How can a small protein cover a broad hydrophobic patch while also satisfying an exposed strand edge and the charges around it? That is the problem posed by this site on a DUF4288 domain-containing protein from Xanthomonadales, approached here with a 67-residue minibinder. Nothing was tested at the bench: the structures and all effects on binding are computed.

Target sequence, possibly one domain of the protein: MNNFIFHTYMVGRYYPEREDVWEENIRIYKAVSLEAARSRAMVDATADEIVYQTADGYELSWKVYSISLIKELIDDALDGVEVFSRSLLNNEAKSLQRKIEP

Starting binder: QVILEGTQVFRRPGKPNQVTVIAPYRGEQITLVFKFRDGSPFTDEEIEKALRIALEVLDELEELEAQ

Folding the sequences together gives this model.
């Protein structure tokens, strides 16, 4: 098995409309194939989708925006670990999207 | 291998599957949160591996931004 490092992008969209909010994370999956690892990454990302009411009266909906393979490692298992998560300002997220979006 | 100089590791009471690491990166201090989704606790060796991977990933992301 190989270790597959996935980047996940989550977008938070408001109702009524506000500037989007973003979150990214990095997760490692030990799997027999890229397809198996990608499937696990999508399951985890989808499980993170949520809708809730903000304190100031907005509805915030978090959805998966993208999942991308960053790197494959032959060695060392940290299966199922999230090694990185951060919130992004809208302008930061849009800058990264121009470079990683197909 | 040794955890980077200037690195601080914080464990959260009641959340043994999660650690917060404050580490130097490119002249700044960054905060990273590592979490095992299955609830497994971290060993010191796993924290070091996670940090190395996280820093390597940050370099990859910076490379994409630089073009």
């Amino acid at each position: 098995m190989n270790n597959f490092i996935f980047h996940t992008y989550m977008v938070g969209r408001y109702y009524p409309e506000r500037e989007d909010v973003w979150e990214e994370n990095i997760r490692i999956y030990k799997a027999v194939s890229l397809e198996a690892a990608r499937s696990r990454a999508m399951v985890d990302a989808t499980a993170d989708e949520i809708v809730y009411q903000t304190a100031d009266g907005y509805e915030l909906s978090w959805k998966v925006y993208s999942i991308s393979l960053i790197k494959e490692l032959i060695d060392d298992a940290l299966d199922g670990v999230e090694v990185f998560s951060r919130s992004l300002l809208n302008n930061e997220a849009k800058s990264l999207q121009r470079k990683i979006e197909p | 291998q040794v955890i980077l100089e200037g690195t601080q590791v914080f464990r959260r009471p009641g959340k043994p599957n999660q650690v917060t690491v404050i580490a130097p990166y490119r002249g700044e201090q960054i905060t990273l949160v590592f979490k095992f989704r299955d609830g497994s606790p971290f060993t010191d060796e796993e924290i070091e591996k996670a940090l190395r991977i996280a820093l390597e990933v940050l370099d990859e992301l910076e490379e994409l931004e630089a073009q």

The binder pairs its third strand with the target backbone at Glu82 and lays its helix across the target's sheet. Each trial mutates the working design, the best binder so far, and mutations carry forward only where stated.

## Trial 1

Binder Leu32 rests on target Phe84, and binder Ala66 grazes target Lys99. What follows from leucine 32 to alanine with alanine 66 to leucine?

Prediction: The effect is negative, and no reliable bound arrangement emerges. Lost hydrophobic bulk on the strand or added bulk at the helix end could be responsible.

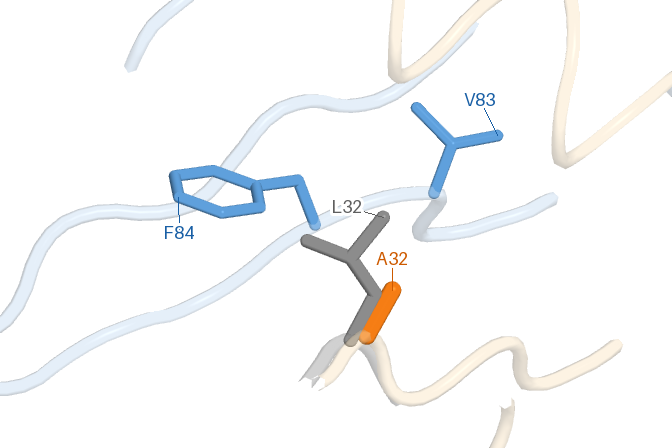
Leucine 32 to alanine near target Val83 and Phe84, with the old side chain gray, the new one orange and target residues blue. The close-ups each come from a single predicted structure, whose polar contacts are dashed; a bond that most other predictions lack is treated as absent in the text.

## Trial 2

Binder Ala50 lightly touches target Leu78 and Val83, while the terminal Gln67 lies against target Lys99. How do alanine 50 to isoleucine and glutamine 67 to arginine fare?

Prediction: They are expected to hurt badly, leaving the binder's placement uncertain. Isoleucine may crowd the helix, or arginine may repel the target lysine.

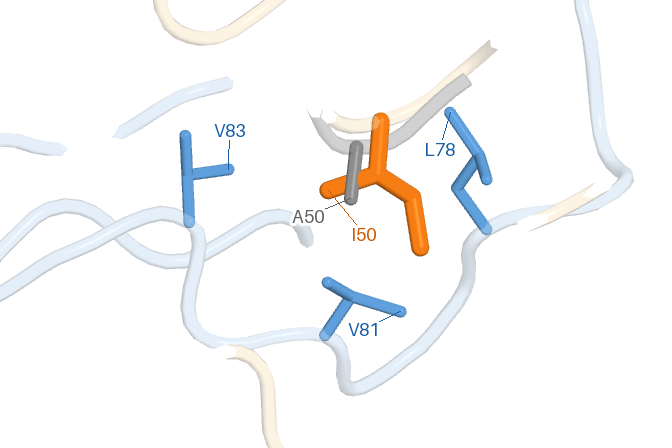
Alanine 50 to isoleucine near target Leu78, Val81 and Val83.

## Trial 3

Phe34, on the binder's pairing strand, contacts target Val83. What does phenylalanine 34 to leucine do?

Prediction: Essentially nothing changes, and Phe34 stays. Leucine also reaches target Val83, suggesting that this contact does not require an aromatic ring.

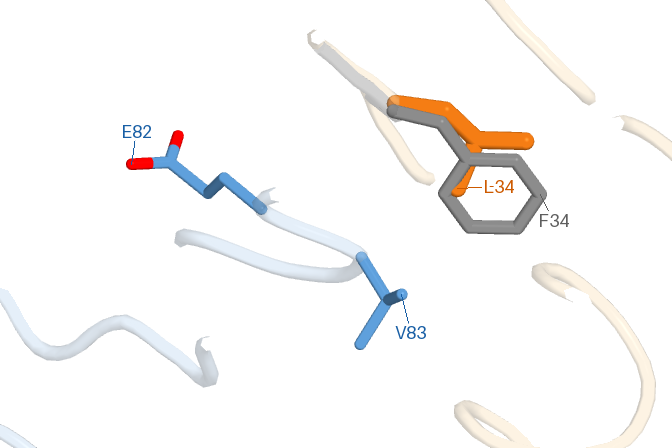
Phenylalanine 34 to leucine beside target Glu82 and Val83.

## Trial 4

Binder Phe34 meets target Val83, and binder Glu65 has a backbone hydrogen bond with target Lys99. What about phenylalanine 34 to tyrosine with glutamate 65 to aspartate?

Prediction: The effect is strongly negative, with no dependable complex. Burying a hydroxyl could be costly, as could aspartate's poor fit to a helix.

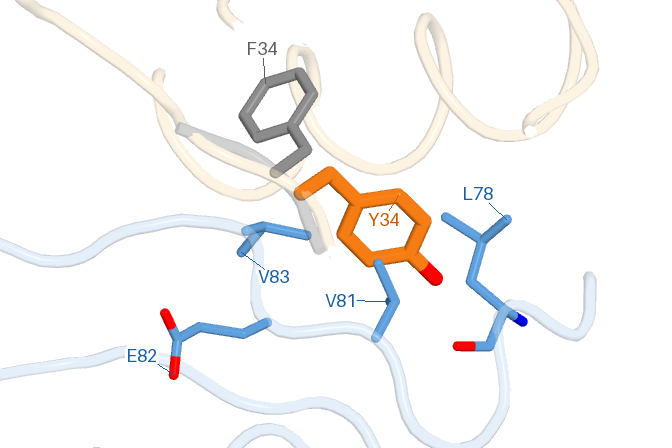
Phenylalanine 34 to tyrosine, overlaid on the earlier design's pose, near target Leu78, Val81 and Val83.

## Trial 5

Ile53, on the binder's helix, sits against target Ile28 and Leu73. How does isoleucine 53 to leucine perform?

Prediction: It is expected to hurt, and the docking becomes unclear. Size and hydrophobicity are much the same, so the position of the branch probably matters.

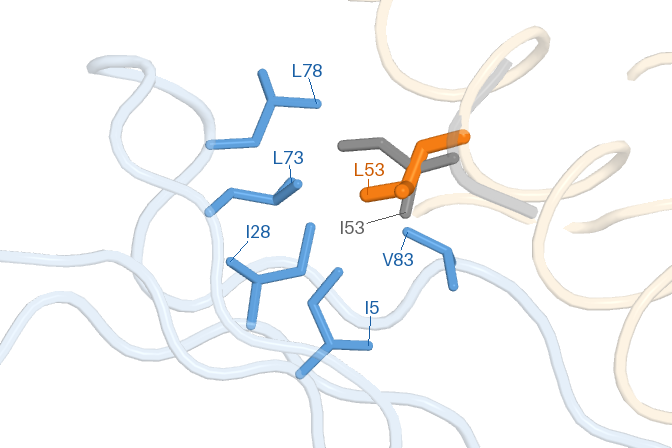
Isoleucine 53 to leucine among target Ile5, Ile28 and Leu73.

## Trial 6

At the same contact with target Ile28 and Leu73, what comes of isoleucine 53 to threonine?

Prediction: This is also negative, without a trustworthy placement. Threonine keeps isoleucine's branching but is smaller and polar, suggesting that the patch needs hydrophobic volume as well as shape.

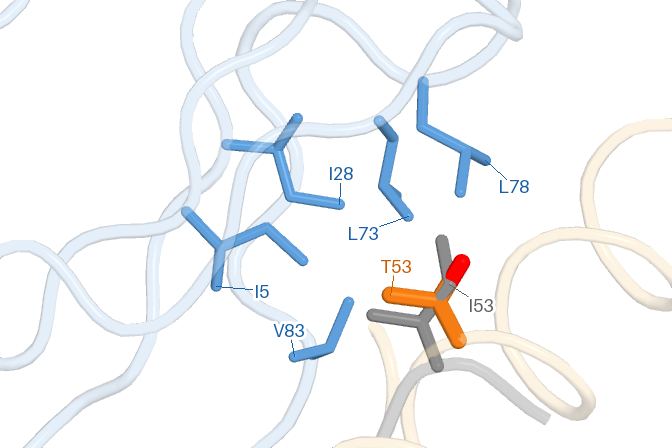
Isoleucine 53 to threonine among target Ile5, Ile28 and Leu73.

## Trial 7

Binder Val33 skims target Glu82, Val83 and Phe84, and binder Ala50 skims target Leu78 and Val83. What happens with valine 33 to glutamate and alanine 50 to valine?

Prediction: The pair is expected to hurt, and its contacts are unresolved. Glutamate may repel target Glu82. Crowding at position 50 would also fit trial 2, though neither trial isolates it.

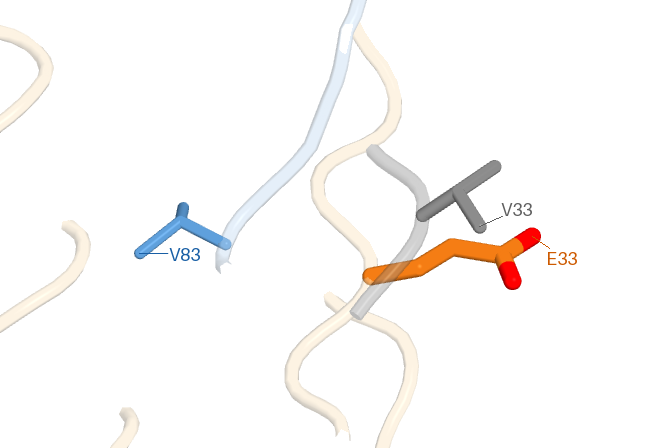
Valine 33 to glutamate near target Val83.

## Trial 8

Binder Phe34 touches target Val83, and binder Lys35 pairs backbone to backbone with target Glu82. What if phenylalanine 34 to leucine accompanies lysine 35 to isoleucine?

Prediction: The effect is negative, with no settled binding mode. Since Leu34 alone is neutral, suspicion falls on Ile35, which removes a positive charge beside target Glu82, or on the combination.

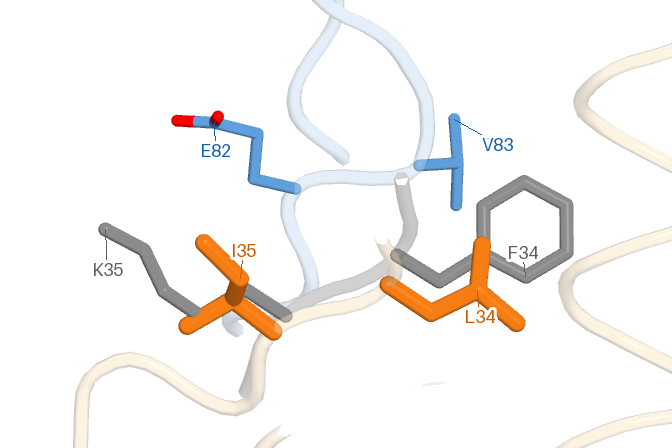
Lysine 35 to isoleucine and phenylalanine 34 to leucine beside target Glu82 and Val83.

## Trial 9

The binder's Phe34 and loop residue Phe42 cover target Val83 and Val81, respectively. How do phenylalanine 34 to asparagine and phenylalanine 42 to histidine compare?

Prediction: They are expected to hurt, and the binder cannot be placed reliably. Polar side chains are probably poor partners for two valines.

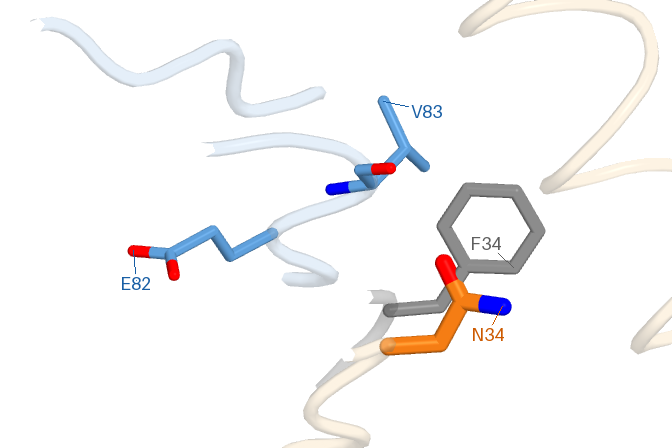
Phenylalanine 34 to asparagine beside target Glu82 and Val83.

## Trial 10

On the binder's helix, Glu62 has no lasting target contact, while Glu65 has its backbone hydrogen bond with target Lys99. What results from glutamate 62 to alanine and glutamate 65 to arginine?

Prediction: The effect is positive, and both enter the working design. Arg65 forms a salt bridge with target Glu24 and leans on target Leu96. These gains plausibly outweigh its proximity to target Arg86 and binder Leu32's lost contact with target Phe84, although Ala62 may also contribute by favoring the helix.

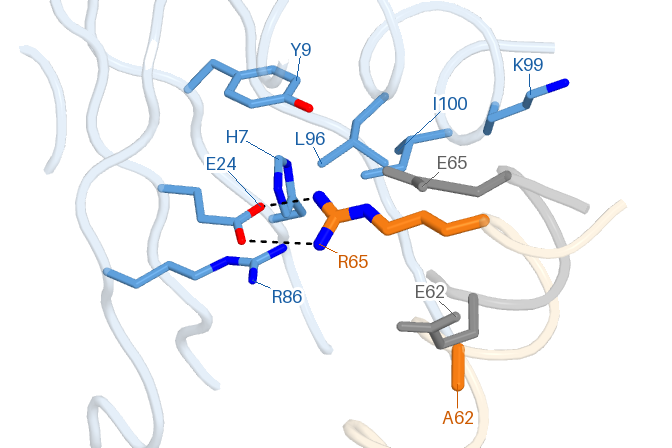
Glutamate 65 to arginine and glutamate 62 to alanine, with target Glu24, Arg86, Leu96 and Lys99.

## Trial 11

Glu60, on the binder's helix, lies against target Ile70. What does glutamate 60 to leucine bring?

Prediction: A large negative effect, with no credible bound structure. Leucine would seem a natural partner for isoleucine, so the contacts do not explain this.

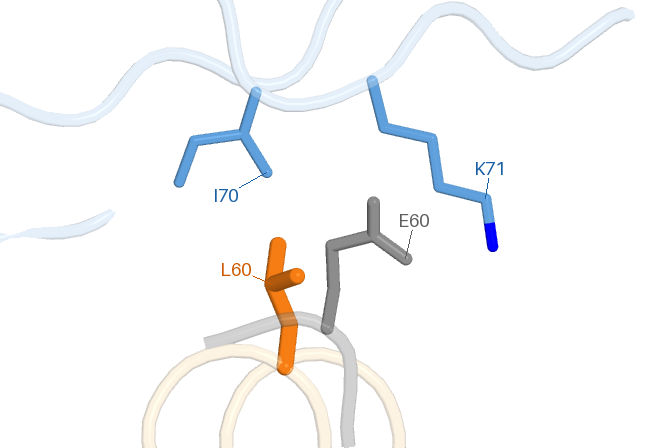
Glutamate 60 to leucine near target Ile70 and Lys71.

## Trial 12

Binder Leu61 contacts target Ile26, and binder Arg65 engages target Glu24 and Leu96. What about leucine 61 to glutamate with arginine 65 to threonine?

Prediction: They are expected to hurt severely, leaving the interface undefined. A charge on the hydrophobic patch and the loss of the salt bridge are both plausible causes.

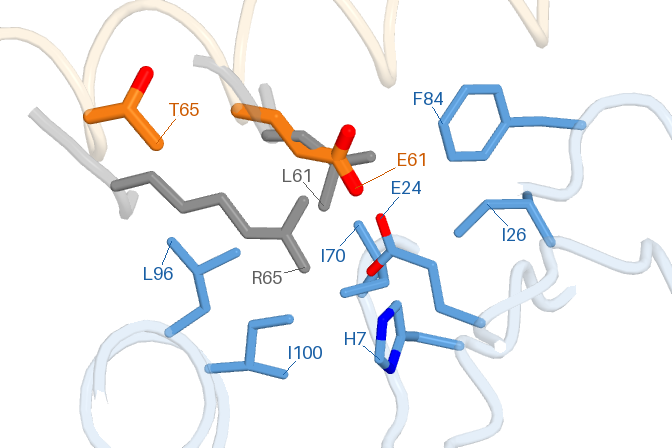
Arginine 65 to threonine and leucine 61 to glutamate, overlaid on the earlier design's pose, near target Glu24, Ile26 and Leu96.

## Trial 13

With binder Glu60 still against target Ile70, how does glutamate 60 to threonine fare?

Prediction: It is expected to help and is kept. Thr60 only brushes target Ile70 and Lys71, but binder Leu64 now settles against the former and binder Glu56 against the latter. A shorter side chain may let these neighbors approach, as leucine perhaps could not.

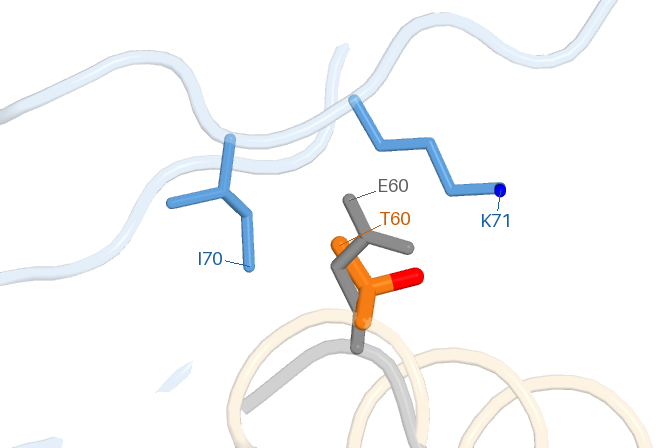
Glutamate 60 to threonine near target Ile70 and Lys71.

## Trial 14

Glu46, early in the binder's helix, touches target Leu78. What is the effect of glutamate 46 to arginine?

Prediction: It is strongly negative, and no clear docking remains. The leucine contact offers little explanation, though reversing the charge near binder Lys49 might destabilize the helix.

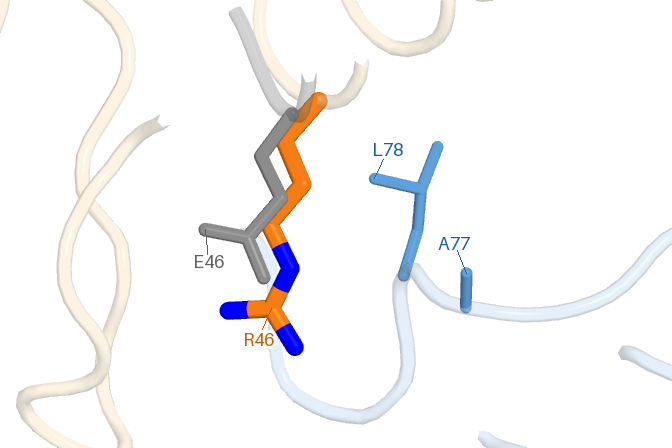
Glutamate 46 to arginine near target Ala77 and Leu78.

## Trial 15

Binder Lys35 bonds to the backbone of target Glu82, and binder Val57 rests on target Ile5 and Ile26. What follows from lysine 35 to arginine and valine 57 to alanine?

Prediction: The pair is expected to help and joins the working design. Arg35 keeps the backbone pairing and adds a salt bridge to target Glu82, despite nearby target Arg27. Ala57 retains both isoleucine contacts, binder Leu61 gains target His7, and binder Arg37 stops leaning on target Arg27. The new bridge, a closer-seated helix or both could account for the gain.

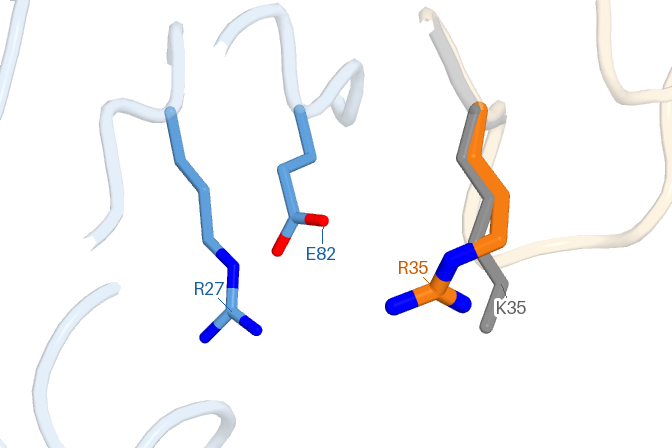
Lysine 35 to arginine near target Arg27 and Glu82.

## Trial 16

Binder loop residues Glu5 and Thr43 make no consistent target contact. What do glutamate 5 to proline and threonine 43 to serine do?

Prediction: The effect is negative, though neither new residue engages the target. Binder Arg37 regains target Arg27 but loses a hydrogen bond to the backbone of target Asp44, hinting at an indirect change in loop shape.

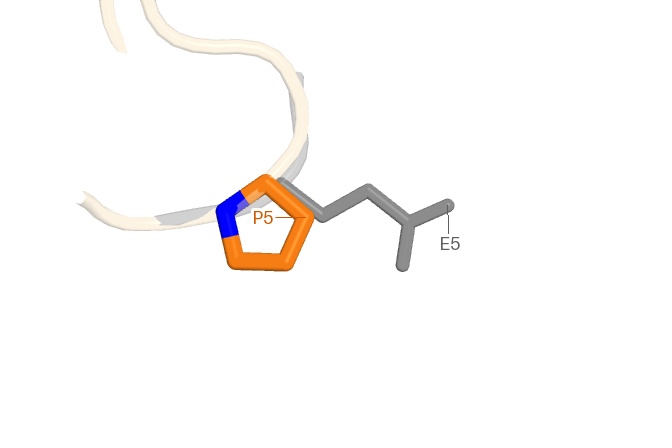
Glutamate 5 to proline, with no target residue close enough to draw.

## Trial 17

Thr20, on the binder's second strand, has no steady target partner, and binder Val33 grazes target Glu82, Val83 and Phe84. How do threonine 20 to isoleucine and valine 33 to threonine perform?

Prediction: The result is about neutral, and neither is kept. Both positions remain peripheral, which probably explains their tolerance.

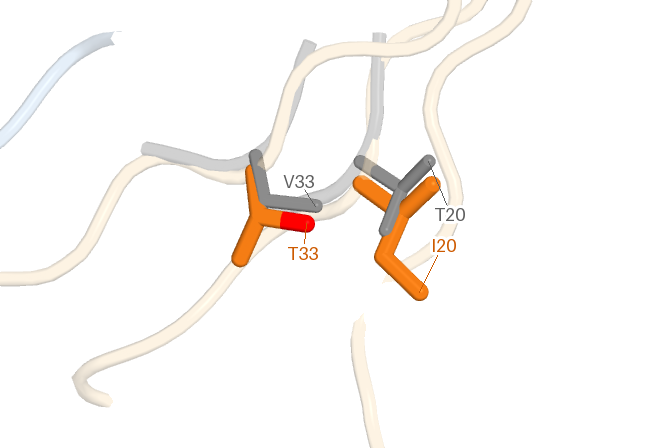
Valine 33 to threonine and threonine 20 to isoleucine, with no target residue near enough to show.

## Trial 18

Binder Ile3 sits in a loop without lasting target contact. What comes of isoleucine 3 to leucine?

Prediction: Little changes, so Ile3 stays. Leucine finds no partner either. Binder Arg37 again loses its hydrogen bond to the backbone of target Asp44, so that loss alone is unlikely to explain trial 16.

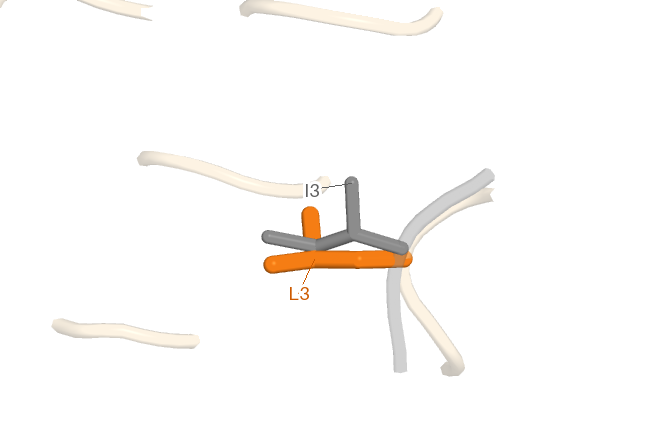
Isoleucine 3 to leucine, with no target residue within drawing range.

## Trial 19

Binder Phe42 covers target Val81, while binder Glu56 lies along target Lys71 and forms a salt bridge with it. What about phenylalanine 42 to leucine with glutamate 56 to alanine?

Prediction: They are expected to hurt greatly, and the complex becomes uncertain. Losing the bridge, thinning the hydrophobic cover or both may be responsible.

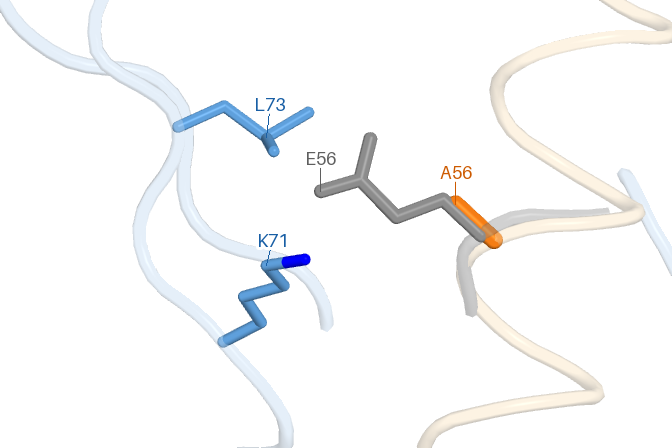
Glutamate 56 to alanine near target Lys71 and Leu73.

## What does this target want?

The best design comes from trial 15 and carries Arg35, Ala57, Thr60, Ala62 and Arg65. It is predicted to be far better than the start, with a confidently modelled interface.

Its sequence: QVILEGTQVFRRPGKPNQVTVIAPYRGEQITLVFRFRDGSPFTDEEIEKALRIALEALDTLAELRAQ

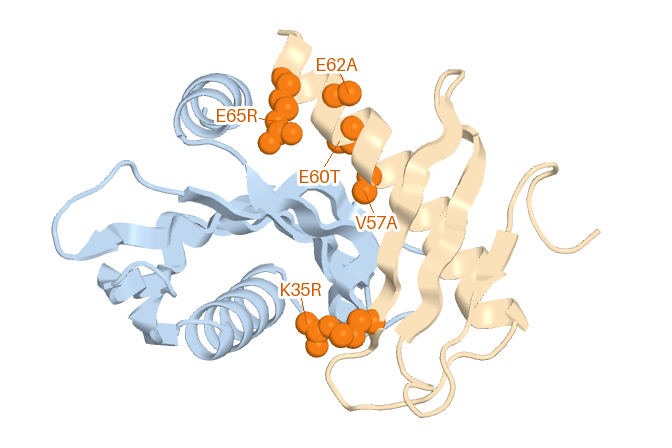
The whole final complex, with the target pale blue, the binder pale orange and side chains that differ from the start as orange spheres.

The predictions favor a hydrophobic center: phenylalanine or leucine at binder position 34 over target Val83, Ile53 against target Ile28 and Leu73, and the retained Phe36, Phe42 and Leu61. Small residues appear to suit binder positions 50, 57 and 60, though only Thr60 was tested alone.

Around that center, they favor strand pairing and complementary charges. Binder Arg35 meets target Glu82, Arg37 meets target Asp44 and Asp48, Arg52 meets target Asp76, Glu56 meets target Lys71, and Arg65 meets target Glu24 while hydrogen bonding to target Tyr9.

In the binder, they disfavor leucine or threonine at 53, leucine at 60 and arginine at 46. Paired mutations also argue, less directly, against bulk at 50 and polar side chains at 34, 42 and 61.